User: How does this starting nanobody sit on its target, an HPt domain-containing protein from Endozoicomonas?

Nanobody: QVQLQESGGGLVQPGGSLRLSCAASGSTLDIFIMGWYRQAPGKQRELVAAIDSGGIIFYADSVKGRFTISRDNAKNTVYLQMNSLKPEDTAVYYCTAIRSDTWTEYWGQGTQVTVSS

Target: MLDLTNLQQITDGNRAMLNSLLSEFVRTTDSDLKDLANAVSSQQKDLITRLSHRIKGAASIVGASELAELTGELETKGKQAHPDDSSELLNKIIDCYNDVSKEIDLYK

Predicted complex (target, then binder):
Amino acid sequence: MLDLTNLQQITDGNRAMLNSLLSEFVRTTDSDLKDLANAVSSQQKDLITRLSHRIKGAASIVGASELAELTGELETKGKQAHPDDSSELLNKIIDCYNDVSKEIDLYK
Amino acid sequence: QVQLQESGGGLVQPGGSLRLSCAASGSTLDIFIMGWYRQAPGKQRELVAAIDSGGIIFYADSVKGRFTISRDNAKNTVYLQMNSLKPEDTAVYYCTAIRSDTWTEYWGQGTQVTVSS
Repeated sequence: MLDLTNLQQITDGNRAMLNSLLSEFVRTTDSDLKDLANAVSSQQKDLITRLSHRIKGAASIVGASELAELTGELETKGKQAHPDDSSELLNKIIDCYNDVSKEIDLYK
Repeated sequence: QVQLQESGGGLVQPGGSLRLSCAASGSTLDIFIMGWYRQAPGKQRELVAAIDSGGIIFYADSVKGRFTISRDNAKNTVYLQMNSLKPEDTAVYYCTAIRSDTWTEYWGQGTQVTVSS
């Protein structure tokens, strides 16, 4: 579920500015998720932590709270010694992001 | 981190002009949007103008045709040219920026614009 309240406050209801921010979110998160998937498969825990943190921040700003929660969970796992269970959580993140991305497409 | 420094405010007569500047320093490579908000006493802060890194510009209806925003990427600076100023433009003007890599919103300390006879 996408809650646009924060972006609408930032943009003061300007529709073109809102669409610009949503497009930038999709662009940067598409890239970060590709990098995150590679970091998970390579078990590079510092990259997992950094990329999860970035996606969490972006998700929070655009109001994708479930995505922010899941990426926060993966960020925490990346700080641990053995993030072996990261593949299942990554799949949940990708599925959640796909839903968010479809919802963004409907808004634009 | 990003620090924003506004300048160019002051006292001006109705019909006059001012040019606000906002210089960004620090980690400026991924600044996606720079812009200006204003807040008059007793009122909520409102968007005035913004510009994204691709040069797309957004204005509040109340300032269209009178204010012009521009951006100098080499100087990491955004400008607001304010023409045909009215008493209702009196406010503190805040520079803002959003970095797209961390999705962090930054604010300057504000500069006072007063339009009065």

Reply: Every structure and outcome here is a model's prediction, with nothing measured experimentally. Numbering runs sequentially along each chain.

The nanobody lies across the target's helices. Its F32, I33, A50, D52 and F58 cover target A16, M17, S20, L21 and E24, while CDR3 reaches target E24, F25, A58 and I61. Framework Y37 and L47 hydrogen-bond to target I10 and D12, respectively.

User: What do the nanobody changes I33R and S100R do?

Reply: I33 rests against target M17 and L21, and S100 hydrogen-bonds to target E24. The mutant is far inferior to the start by the score. It has no reliable placement, perhaps because arginine suits the nonpolar patch poorly.

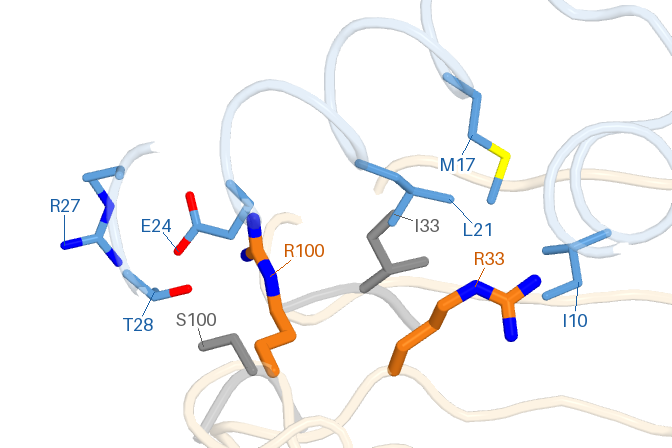
I33R and S100R near target M17, L21 and E24, with old side chains gray, new ones orange and target residues blue. Throughout, dashed lines are the polar contacts of just the one model drawn; the description keeps to bonds found in a majority of the models.

User: And S100Y with D101Y?

Reply: S100 bonds to target E24, while D101 grazes target R54. By the score, this pair is far inferior. The pose is uncertain; two adjacent rings may crowd the loop.

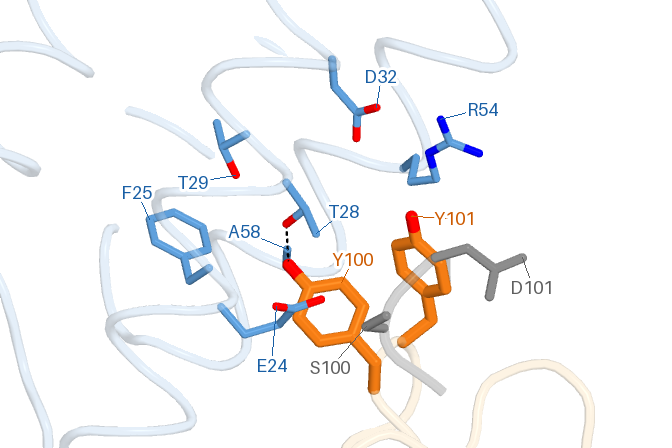
S100Y and D101Y near target E24, T28 and R54.

User: F58Y with S100R?

Reply: F58 covers target A16, M17 and S20, and S100 meets target E24. This is also far inferior, with no dependable pose. Losing the small serine may matter, as may the ring's added hydroxyl.

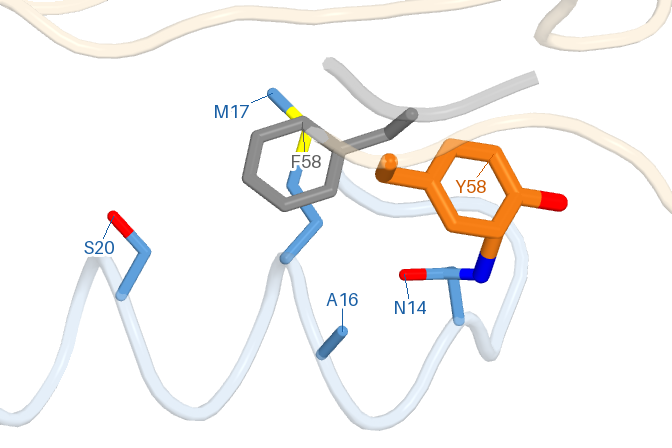
F58Y near target A16, M17 and S20.

User: What about F32H and E105L?

Reply: F32 lies against target S20, L21 and E24, and E105 brushes target I10. The score rates the mutant inferior. Its contacts are unresolved, but the more polar histidine may cover leucine less well.

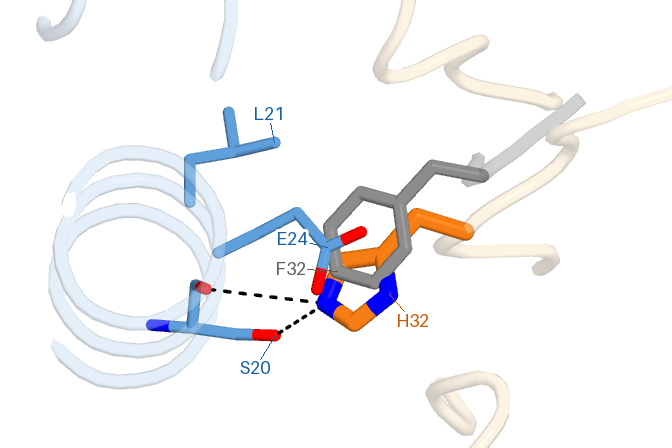
F32H beside target S20, L21 and E24.

User: F32Y and E105Q, then?

Reply: The same contacts are at stake, and the result is far inferior. No clear pose emerges, though tyrosine's hydroxyl could be awkward to bury.

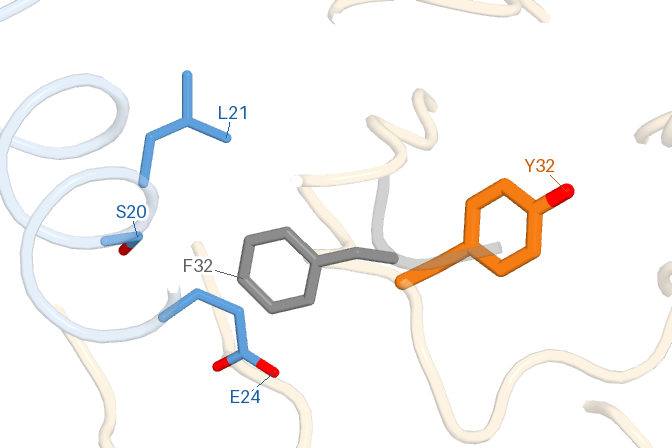
F32Y beside target S20, L21 and E24.

User: How do D101R and W103L fare?

Reply: D101 skims target R54, and W103 spans target L21, E24, F25, A58 and I61. The mutant is far inferior by the score. Its placement is unsure; the arginines might repel, and leucine offers less surface.

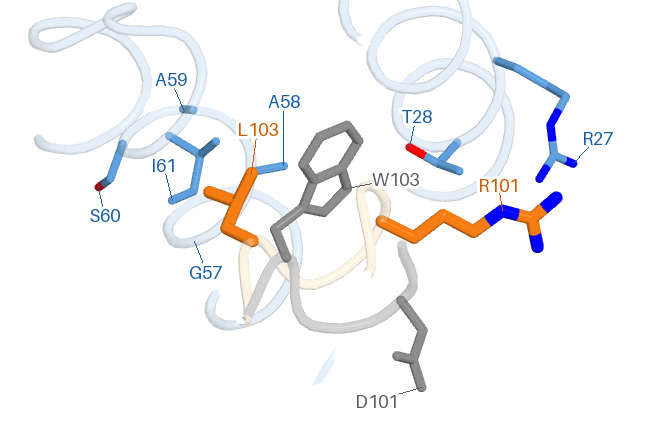
D101R and W103L overlaid on the earlier pose, near target T28, A58 and I61.

User: W103L with E105M?

Reply: That replaces the same broad tryptophan contact and the light touch on target I10. It comes out inferior, without trustworthy contacts to explain why.

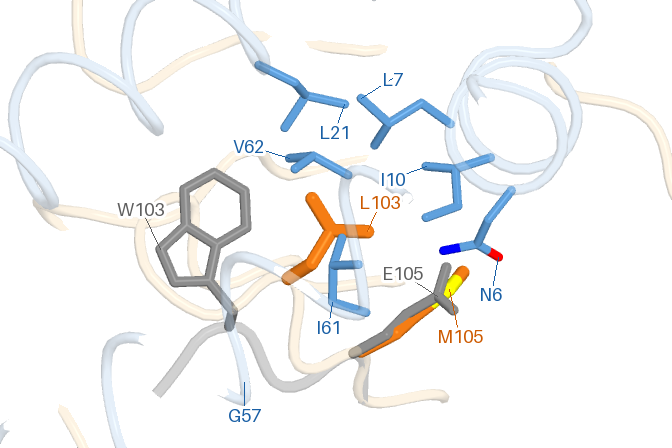
W103L and E105M overlaid on the earlier pose, near target I10, L21 and I61.

User: D52N with E105Y?

Reply: D52 hydrogen-bonds to target S20, and E105 sits by target I10. The score puts this far below the start. The pose is unsettled, but asparagine may accept that bond less well than aspartate.

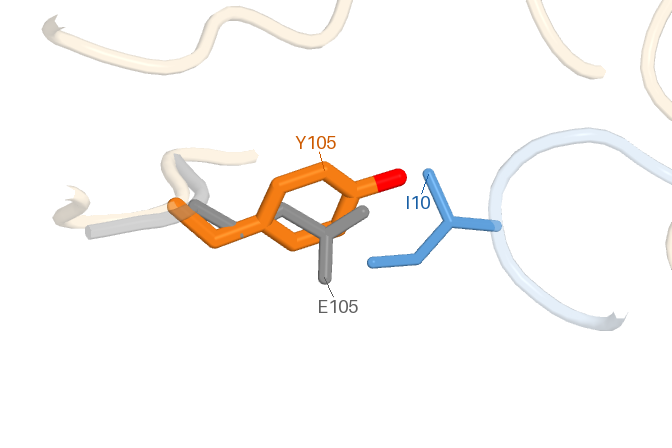
E105Y overlaid on the earlier pose, near target I10.

User: What happens with F32L and I98S?

Reply: F32 covers target S20, L21 and E24, while I98 just reaches target I10 and L21. The pair proves far inferior and cannot be placed reliably. Shrinking both plausibly removes nonpolar cover from target L21.

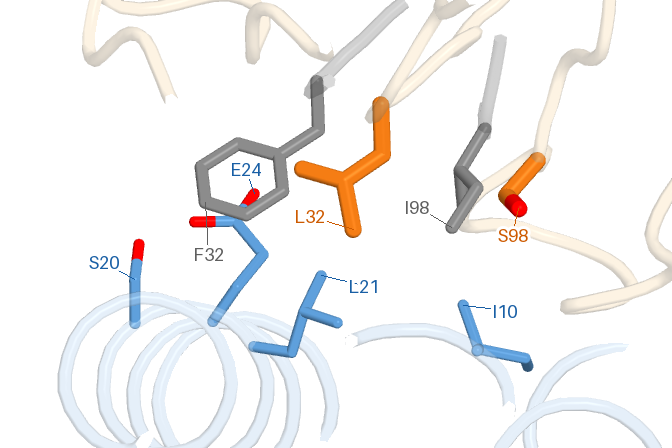
F32L and I98S near target I10, S20, L21 and E24.

User: I33V, F58W and W103H together?

Reply: I33 and F58 share target M17, and W103 stretches from target L21 to I61. By the score, the trio is far inferior. With no firm pose, disturbed nonpolar packing is only a guess.

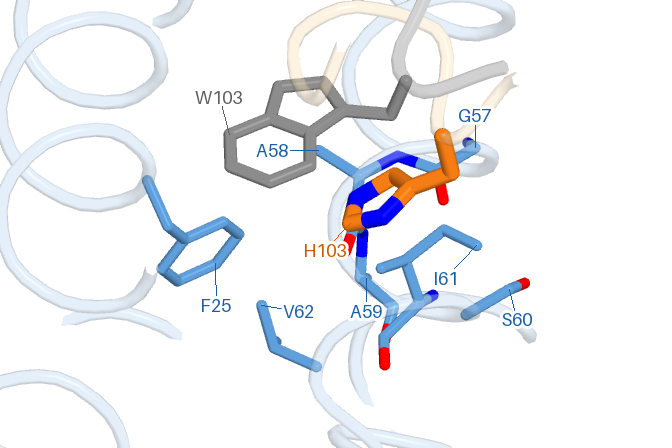
W103H overlaid on the earlier pose, near target F25, A58 and I61.

User: D101L with W103R?

Reply: D101 borders target R54, and W103 covers the patch around target F25. This mutant is far inferior. Its geometry is uncertain, though a charge on that oily patch is probably costly.

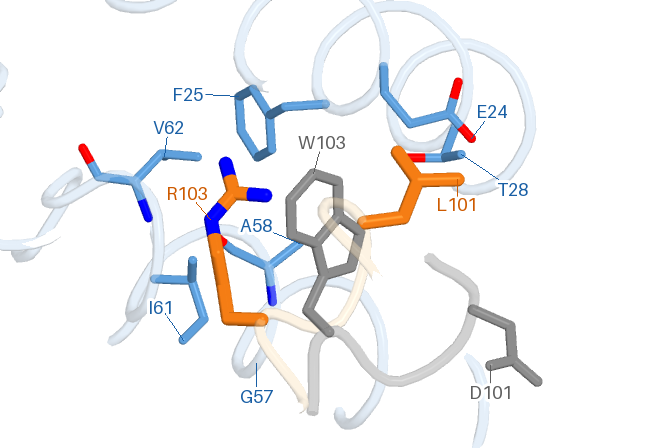
D101L and W103R overlaid on the earlier pose, near target F25, T28 and I61.

User: A50W, S100N and W103D?

Reply: A50 touches target M17, S100 bonds to target E24, and W103 covers that same patch. The outcome is far inferior, with no convincing pose. Bulk at 50 or buried charge at 103 could be responsible.

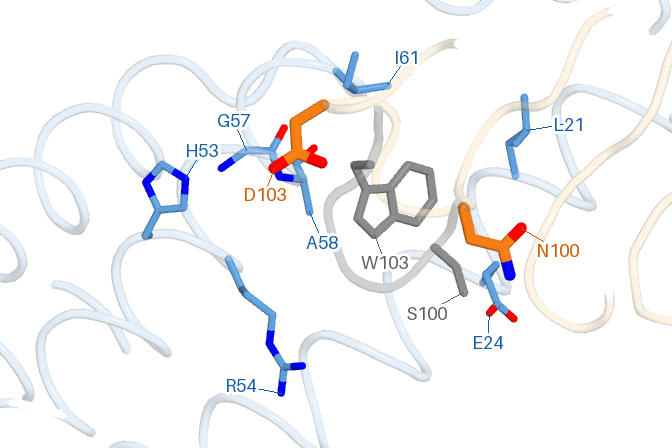
S100N and W103D overlaid on the earlier pose, near target E24, A58 and I61.

User: S100N with E105Q?

Reply: S100 bonds to target E24, and E105 grazes target I10. This mutant is far superior by the score and becomes the running best. N100 and Q105 keep those contacts, nanobody Y59 gains a backbone hydrogen bond to target N14, and I33 leaves target M17. Shedding a negative charge may suit a site containing target D12 and E24. However, neither change is isolated, and each also appears in an inferior mutant.

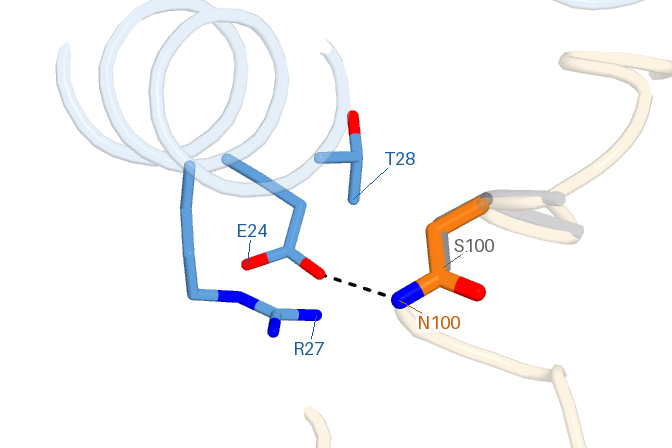
S100N near target E24, R27 and T28.

User: From there, D101Y with W103L?

Reply: D101 brushes target R54, and W103 now contacts target E24, F25, G57, A58 and I61. Against the running best, this is far inferior. No dependable contacts are available to explain it.

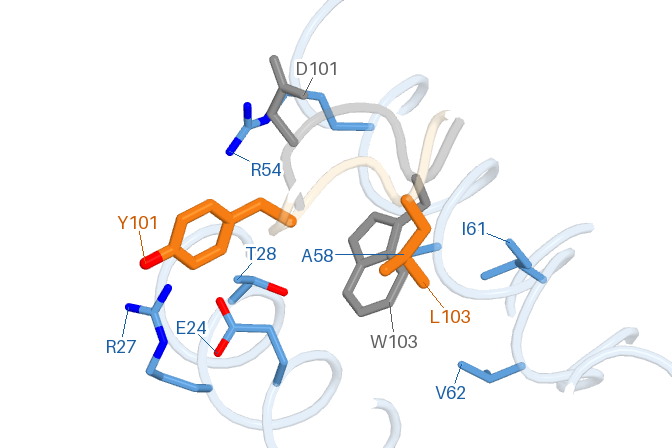
D101Y and W103L overlaid on the earlier pose, near target T28, R54 and I61.

User: R99D, N100S and W103L?

Reply: R99 has no lasting target contact, N100 bonds to target E24, and W103 sits as just described. The score rates this superior, so it becomes the running best, retaining Q105.

D99 makes no steady contact either, the restored S100 hydrogen-bonds to target E24 and R27, and L103 touches only target I61. Nanobody I98 now meets target L21, D101 forms a salt bridge with target R54, and T102 leans on that arginine, while the Y59 bond disappears. The loop may settle differently with D99, accommodating leucine, though no single change can take credit.

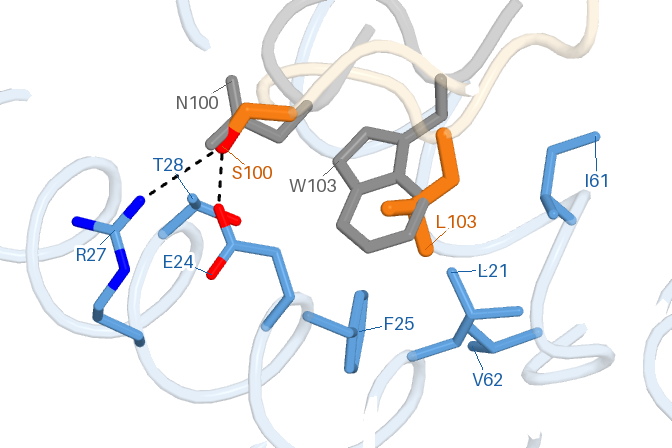
N100S and W103L near target E24, R27 and I61.

User: I56E with D101Y?

Reply: I56 has no steady target contact, and D101 holds the salt bridge to target R54. The mutant is far inferior to the running best. Y101 trades the bridge for packing against target T28, D32 and R54, S100 gains a backbone bond to target T28, and L103 reaches target F25. But F32 loses target S20, L21 and E24, and D52 lies near the like-charged target E24. E56 finds no partner, yet its charge may shift the fit.

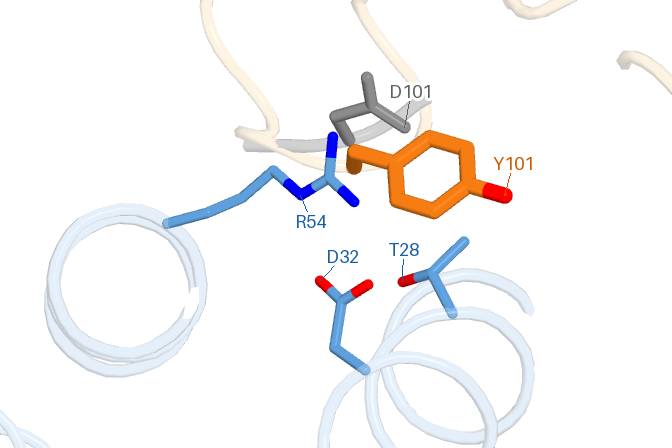
D101Y beside target T28, D32 and R54.

User: L29A with D101Y?

Reply: L29 has no steady target contact, and D101 pairs with target R54. By the score this is superior, and both changes are kept. A29 stays uninvolved, while Y101 again lies against target T28, D32 and R54. S100 packs against target E24 and gains the backbone bond to T28, and L103 reaches target F25. This time F32 keeps its contacts, suggesting that the previous mutant's trouble involves I56E, although L29A may help indirectly.

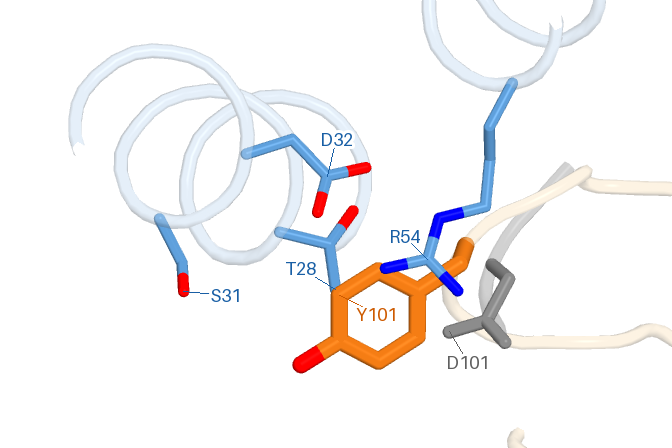
D101Y beside target T28, S31, D32 and R54.

User: Which design is best overall?

Reply: That one, carrying L29A, R99D, D101Y, W103L and E105Q. It is far superior to the start by the score, with a confidently predicted interface.

Sequence: QVQLQESGGGLVQPGGSLRLSCAASGSTADIFIMGWYRQAPGKQRELVAAIDSGGIIFYADSVKGRFTISRDNAKNTVYLQMNSLKPEDTAVYYCTAIDSYTLTQYWGQGTQVTVSS

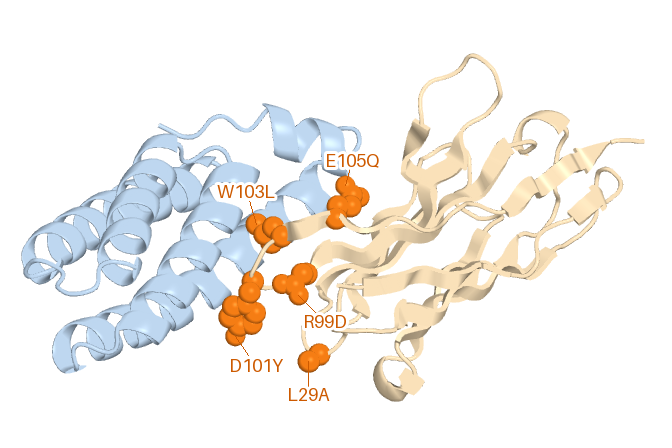
The final complex, with the target pale blue, the nanobody pale orange and side chains that differ from the start as orange spheres.

User: What does this target want from a binder?

Reply: The predictions favor nonpolar cover around target M17 and L21, supplied by nanobody F32, L47, F58, I98 and a small A50. Hydrogen bonds frame it: Y37 to the target I10 backbone, L47's backbone to target D12, D52 to target S20, and serine or asparagine at 100 to target E24. Alongside A29, D99 and a neutral Q105, they favor an aromatic Y101 across target T28, D32 and R54, T102 against R54, and a hydrophobic L103 on target F25, A58 and I61.

They lean against replacing F32, or placing bulk at 100, charge at 33 or 103, or glutamate at 56, though all this is inferred from combined changes. Context matters, since W103L and D101Y each appear in both superior and inferior mutants.